Mutating an antibody Fv against a Mucilaginibacter transcriptional regulator

The surface this antibody covers on the Mucilaginibacter transcriptional regulator combines a tyrosine-rich loop with a neighboring stretch of helix and loop rich in arginine and lysine. All structures and binding outcomes here come from computation, not experiment.

Target sequence, possibly one domain of the protein: MSEIKHITDFFGQAQADKRLGRVHLSLCMALSTYWQANHCRMPFRVTRKRLMELARIYSTATYHKCIKEMVAFGYIEYKPNYNYYKGTQVRLLSLN

Starting Fv: VH: EVQLQESGPGLVKPGGSLSLSCAASGFTSDIDIMSWVRQTPERGLEWVAYIGDDPDDKYAPSTVKGRFTVSRDNAKNTLYLQMNSLTSEDTAVYYCAAFVYLGDTVREYWGQGTLVTVSS VL: DIQMTQSPASLSASVGDRVTITCRASENIDDDLAWYQQKPGKSPKLLVYNADTLAEGVPSRFSGSGSGTDFSLTISSLQPEDFATYYCQHVILTDSTFGSGTKLEIK

Numbering runs sequentially along each chain and follows no antibody scheme. Binder residues are marked VH or VL, and unmarked residues belong to the target. At the start, both chains surround the loop from Tyr82 to Lys86, while VH also reaches Arg41, Arg45 and Arg48. Each trial is compared with the baseline, the best design up to that point.

1. VH D54E and D57S change two CDR-H2 aspartates that each form a salt bridge with Arg48. Predicted affinity is about the same, so the baseline stays. VH Glu54 keeps its bridge and lies against the arginine, while VH Ser57 makes no lasting contact. One acid may be enough here.

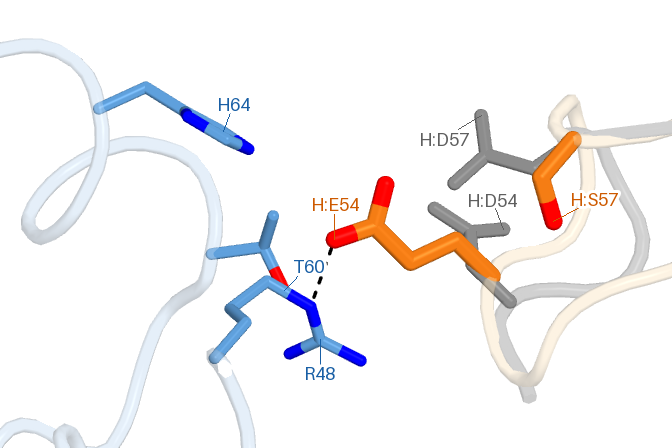
VH D54E and D57S near Arg48, Thr60 and His64, with the old binder overlaid on the new pose, old side chains gray, new ones orange and target residues blue. These views use one predicted model apiece and draw its polar contacts as dashes; the text counts only contacts that most of the models share.

2. VH I33L alters a residue resting on Tyr84, and VL L93K replaces a leucine that touches Tyr84 and makes a backbone-to-backbone hydrogen bond with Tyr82. The pair gives a predicted gain and enters the baseline. VH Leu33 still meets Tyr84. VL Lys93 keeps the backbone bond and now leans on Tyr82, whose ring may suit its long aliphatic stem. Either mutation could be responsible.

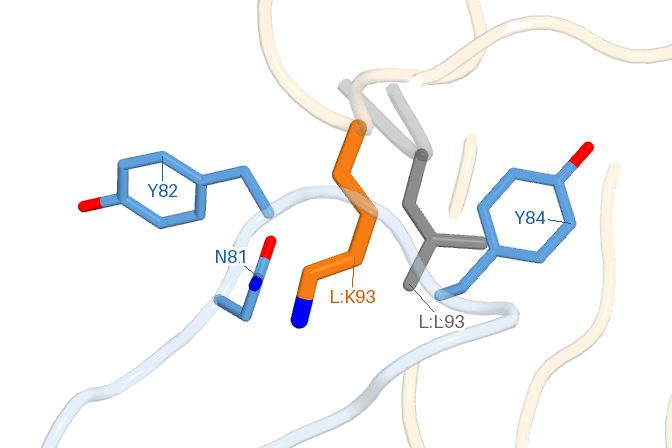
VL L93K with Asn81, Tyr82 and Tyr84.

3. VH F99L changes a ring that sits against Tyr84 and Tyr85, and VL I92D changes a contact with Tyr82 and Asn83. Predicted affinity rises, and both are carried forward. VH Leu99 reaches the same tyrosines, so that contact needs no aromatic ring, while VL Asp92 retains only Tyr82. Extra negative charge might suit this basic target, but the contacts offer no clear explanation.

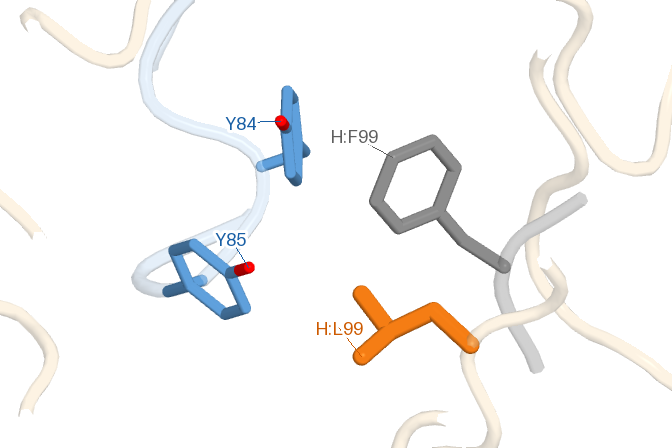
VH F99L beside Tyr84 and Tyr85.

4. VH Y101H and D104N both fall in CDR-H3. VH Tyr101 lies against Arg45 and Thr47 and hydrogen-bonds to the Tyr84 backbone, and VH Asp104 pairs with Arg41. The result is a predicted loss, and neither is kept. VH His101 bonds to the backbone of Tyr84 and Tyr85 but leaves Thr47, while neutral VH Asn104 only grazes Asn38 and Arg41. The backbone bonds from VH Gly103 and VH Thr105 to Arg45 also disappear, suggesting a looser grip by this whole CDR.

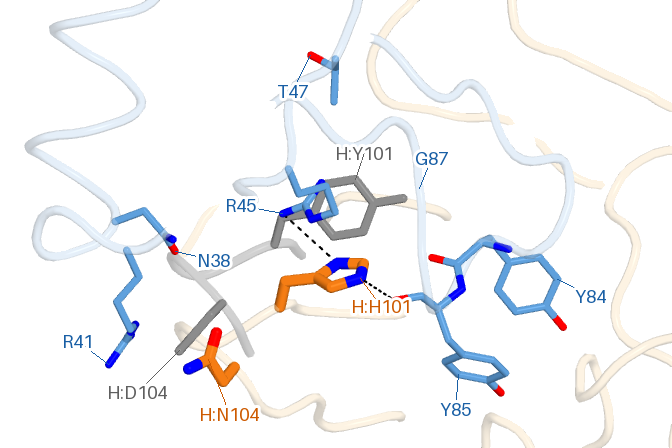
VH Y101H and D104N among Asn38, Arg41, Arg45, Thr47, Tyr84, Tyr85 and Gly87.

5. VH D57E lengthens an acid that has no stable contact in the current baseline, and VH E108K reverses the charge of a residue hydrogen-bonded to Tyr85. Predicted affinity hardly moves, leaving the baseline as it is. VH Glu57 stays clear of the target, and VH Lys108 just brushes Tyr84 and Tyr85. The lost hydrogen bond seems dispensable, perhaps because Tyr85 has other partners.

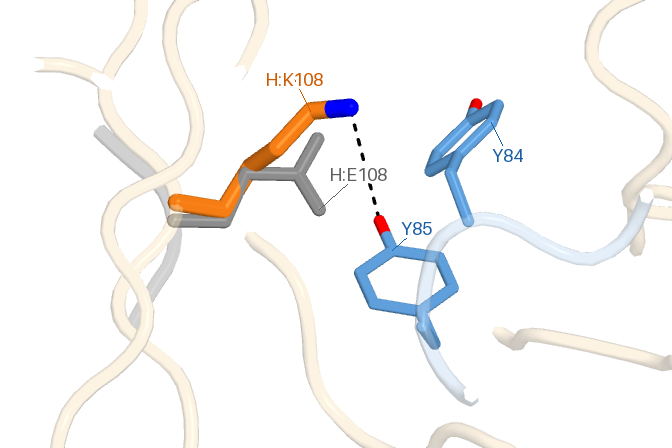
VH E108K near Tyr84 and Tyr85.

6. VH Y50A removes a ring that meets Tyr84, while VH Y101F takes the hydroxyl off the tyrosine that contacts Arg45, Thr47 and the Tyr84 backbone. This is computed to be unfavorable and is dropped. VH Ala50 no longer reaches the target. VH Phe101 touches Arg45 and Tyr85 but loses Thr47 and the hydrogen bond, and VH Thr105 again lets go of Arg45. The hydroxyl may help position the ring, though the alanine could also account for the loss.

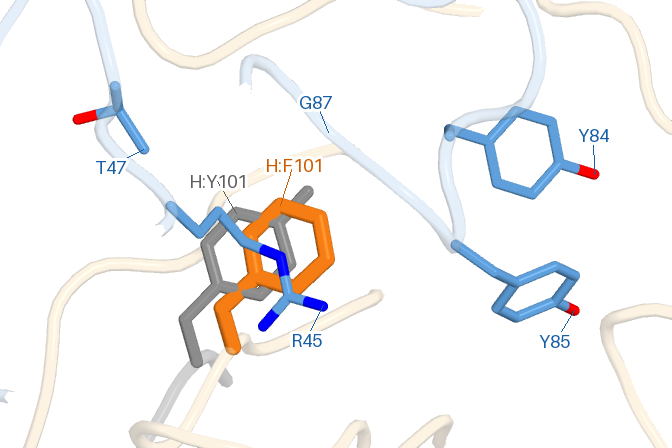
VH Y101F with Arg45, Thr47, Tyr84, Tyr85 and Gly87.

7. VL V91L enlarges a valine nestled against Asn83, Tyr84 and Tyr85, and VL K93N replaces the lysine that holds Tyr82 through packing and a backbone bond. Predicted affinity falls sharply, so the baseline stands. VL Leu91 loses Asn83, and VL Asn93 touches Tyr82 without the backbone bond. Also gone are the hydrogen bonds from VL Asn50 to Asn83 and VL Gln89 to Tyr84, and the VH Val106 contact with Tyr85. Such widespread damage suggests that the target loop no longer seats as before, possibly crowded by the leucine.

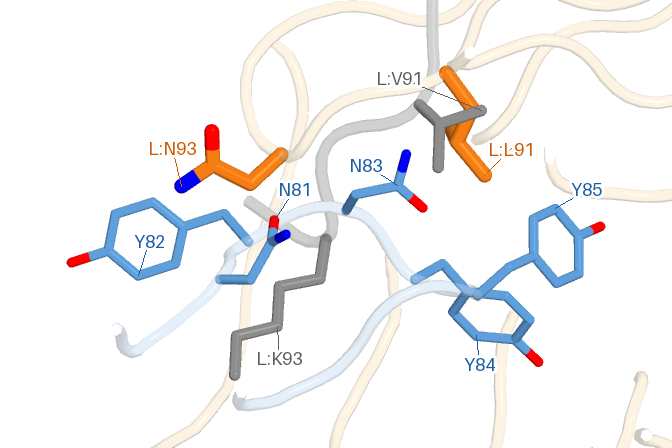
VL V91L and K93N along Asn81, Tyr82, Asn83, Tyr84 and Tyr85.

8. VL D32N and N50Y change two residues that hydrogen-bond to Asn83. VL Asp32 also forms a salt bridge with Lys86, and VL Asn50 rests against that lysine. Predicted affinity is lower, and the pair is set aside. VL Asn32 hydrogen-bonds to both target residues but has no charge. VL Tyr50 gives up Asn83, bonds to the Tyr85 backbone and lies against Tyr85 and Lys86. The new contacts apparently do not repay those surrendered.

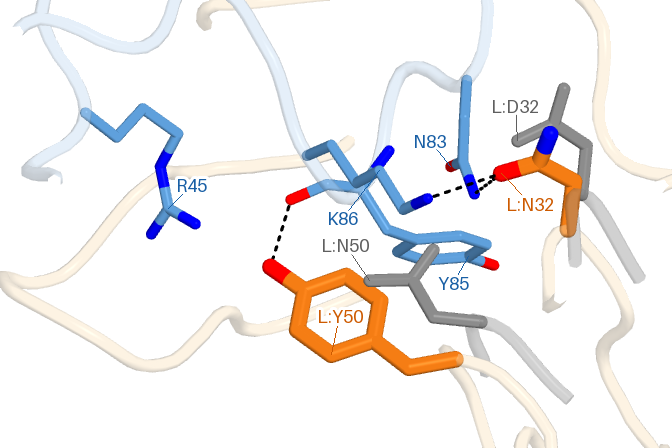
VL N50Y and D32N with Arg45, Asn83, Tyr85 and Lys86.

9. VH T105S trims a residue whose backbone bonds to Arg45, and VL T94I changes one that touches Tyr82. There is no real predicted change, and neither is adopted. VH Ser105 and VL Ile94 keep the same contacts, as is reasonable for a bond made through the backbone and a packing contact that needs no hydroxyl.

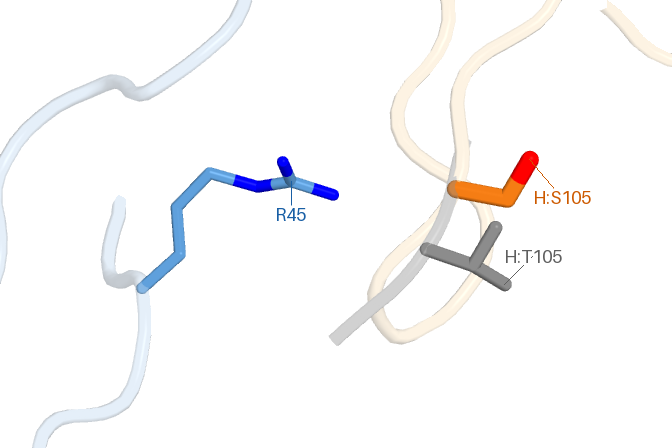
VH T105S next to Arg45.

10. VH V106H replaces a valine touching Tyr85, and VL D32F replaces the acid that binds Asn83 and Lys86. The pair is computed to be roughly neutral, so the baseline holds. VH His106 still meets Tyr85, and VL Phe32 lies against Asn83 and Lys86 with no polar bonds, while VH Tyr50 loses touch with Tyr84. Ring packing may compensate. The VL Asp32 salt bridge therefore looks replaceable, and its removal need not be what drove trial 8.

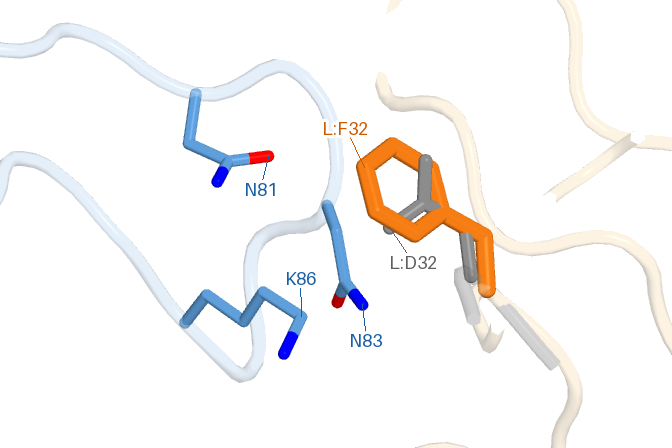
VL D32F with Asn81, Asn83 and Lys86.

11. VH D104N neutralizes the partner of Arg41, this time alongside VL K93D, which reverses the charge of the lysine on Tyr82. Together they bring a predicted loss and are discarded. VL Asp93 preserves the backbone bond and touches Tyr82 and Tyr84, and VH Asp57 regains a bridge to Arg48. VH Asn104 only skims Asn38, Arg41 and Arg45. The missing Arg41 bridge, shared with trial 4, is the likelier cause, though it is not isolated.

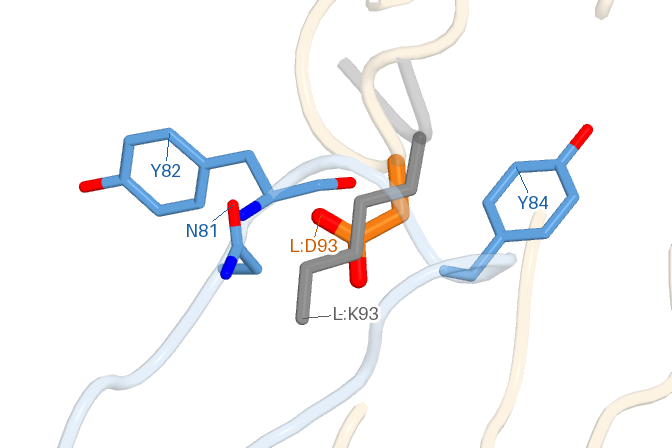
VL K93D with Asn81, Tyr82 and Tyr84.

12. VH D53S changes an acid lying against Lys49, and VH Y101H revisits the tyrosine on Arg45, Thr47 and the Tyr84 backbone. Predicted affinity falls, and the baseline is retained. VH Ser53 makes only faint contact with Thr47 and Lys49. VH His101 behaves as before, bonding to the Tyr84 and Tyr85 backbone but missing Thr47, and the VH Thr105 bond to Arg45 goes too. Tyrosine's full reach may be what holds CDR-H3 in place.

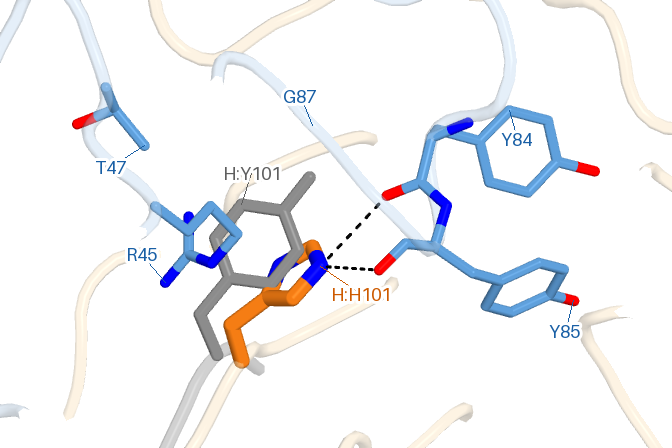
VH Y101H with Arg45, Thr47, Tyr84, Tyr85 and Gly87.

13. VH G52N adds a side chain where there is no persistent contact, and VH D54R reverses the charge of an acid that lies against Arg48 and forms a salt bridge with it. Predicted affinity is higher, and both join the baseline. VH Asn52 only grazes Arg48. VH Arg54 sits near that like charge but stretches along Lys49 and Met52, while VH Asp56 takes over the Arg48 bridge. Added packing with the ion pair preserved plausibly outweighs the repulsion.

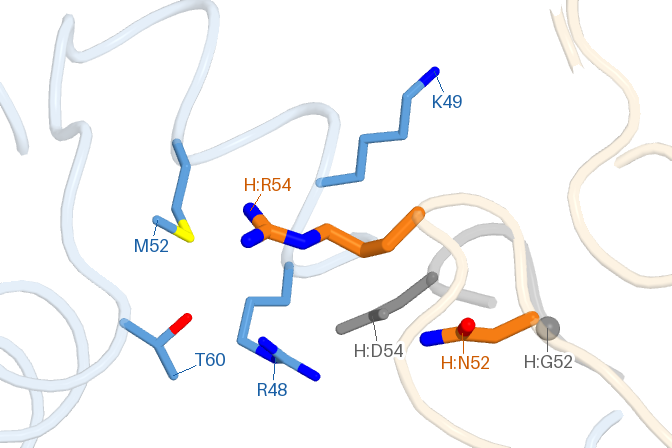
VH D54R and G52N with Arg48, Lys49, Met52 and Thr60.

14. VH G103T changes a glycine whose backbone bonds to Arg45, and VL V91F puts a ring in place of the valine against Asn83, Tyr84 and Tyr85. The combination is computed to be unfavorable and goes no further. VH Thr103 touches His39, and the backbone bonding to Arg45 shifts from VH positions 103 and 105 to VH Leu102. VL Phe91 keeps the valine's partners, but VL Asp92 loses Tyr82 and VL Lys93 loses its backbone bond there. As in trial 7, extra bulk at VL position 91 may displace CDR-L3.

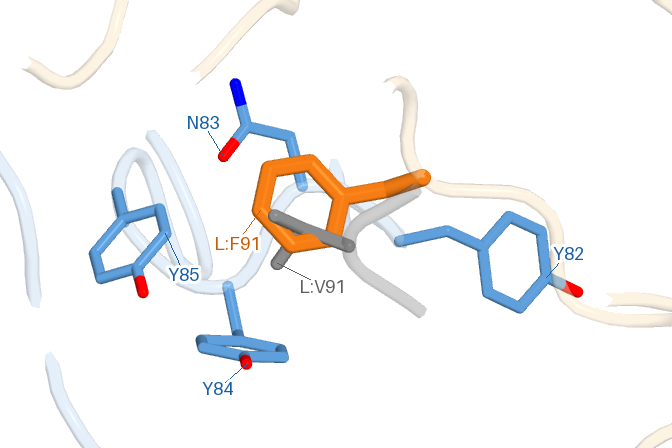
VL V91F against Tyr82, Asn83, Tyr84 and Tyr85.

15. VH D104K reverses an acid that bridges to Arg41 and now also makes a backbone hydrogen bond with Asn38. VL D92M replaces an acid touching Tyr82. A large predicted loss follows, and the baseline is unchanged. VL Met92 still meets Tyr82, but VH Lys104 has no lasting contact, probably repelled by Arg41. CDR-H2 loosens as well, with VH Asp53 leaving Thr47 and Lys49, and VH Arg54 leaving Lys49.

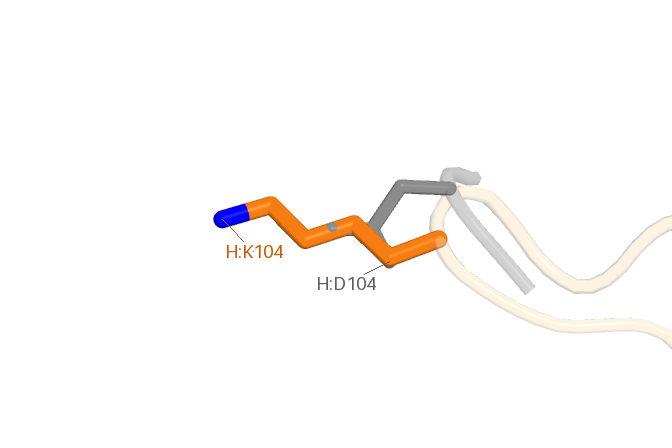
VH D104K, with the old binder overlaid on the new pose and no target residue near enough to draw.

16. VH D57E and E108K, the pair from trial 5, are applied to the current baseline. VH Asp57 has no stable contact, and VH Glu108 touches and hydrogen-bonds to Tyr85. This time predicted affinity rises, and both are kept. VH Glu57 just brushes Arg48, VH Lys108 just brushes Tyr84 and Tyr85, and VL Thr94 loses Tyr82. These contacts do not explain the gain. The CDR-H2 mutations from trial 13 may matter, or the difference may reflect variability in the prediction.

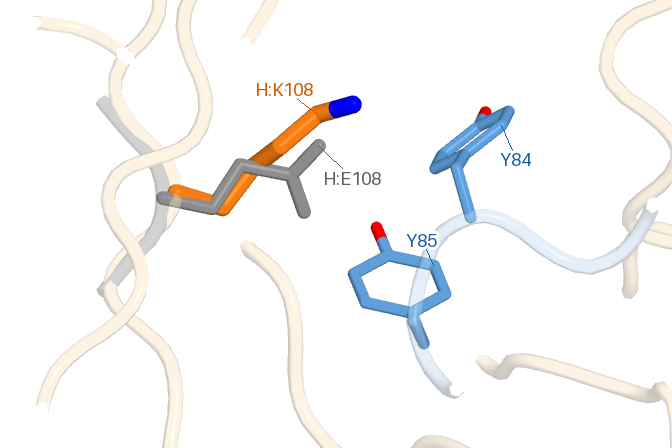
VH E108K beside Tyr84 and Tyr85.

17. VH Y101G strips the side chain that meets Arg45, Thr47 and the Tyr84 backbone, and VH K108A shortens a lysine in only light contact with Tyr84 and Tyr85. Predicted affinity is much lower, and neither is retained. Both new residues lose touch with the target. VH Gly103 and VH Thr105 release Arg45, and VH Asp53 releases Thr47. The missing tyrosine is the likelier cause, since it appears to support the surrounding hydrogen bonds.

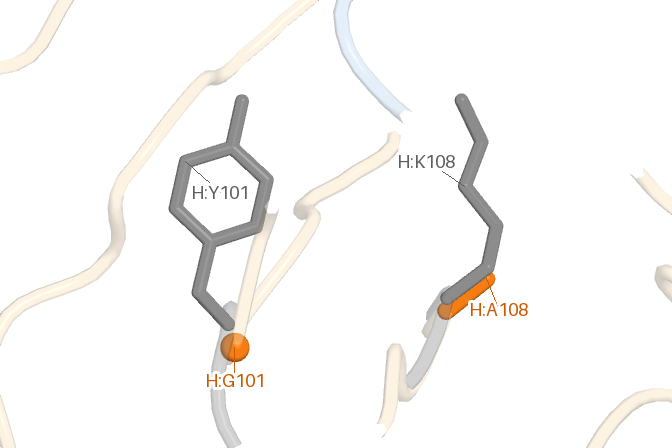
VH Y101G and K108A, with the old binder overlaid on the new pose and no target residue within drawing range.

The best design overall comes from trial 16 and carries VH I33L, G52N, D54R, D57E, F99L and E108K with VL I92D and L93K. Its interface is modelled with confidence, and its predicted affinity is far higher than the starting design's.

Final Fv: VH: EVQLQESGPGLVKPGGSLSLSCAASGFTSDIDLMSWVRQTPERGLEWVAYINDRPDEKYAPSTVKGRFTVSRDNAKNTLYLQMNSLTSEDTAVYYCAALVYLGDTVRKYWGQGTLVTVSS VL: DIQMTQSPASLSASVGDRVTITCRASENIDDDLAWYQQKPGKSPKLLVYNADTLAEGVPSRFSGSGSGTDFSLTISSLQPEDFATYYCQHVDKTDSTFGSGTKLEIK

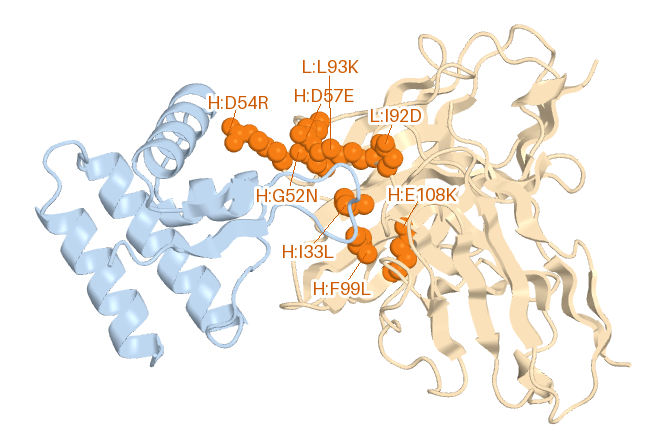
The whole final complex, with the target pale blue, the binder pale orange and side chains that differ from the start as orange spheres.

The predictions favor a binder that closely surrounds the loop from Tyr82 to Lys86. Tyr84 and Tyr85 suit modest aliphatic side chains at VH positions 33 and 99 and VL position 91, backed by aromatics such as VH Tyr50 and VL Tyr49 and hydrogen bonds from VL Tyr36 and VL Gln89. Tyr82 is held by the backbone of VL position 93. Asn83 and Lys86 meet polar and acidic residues at VL positions 31, 32 and 50, although position 32 can also accommodate a ring.

On the basic patch, the predictions favor tyrosine at VH position 101, CDR-H3 backbone bonds to Arg45, and aspartate at VH position 104 facing Arg41. Arg48 and Lys49 pair with acids, finally VH Asp56 and VH Asp30, which leaves room for a long side chain at VH position 54 to reach Met52.

The changes to avoid are enlarging VL Val91, replacing VH Tyr101 and removing the negative charge of VH Asp104. Each is only tested alongside a second mutation, but every trial containing one ends in a predicted loss.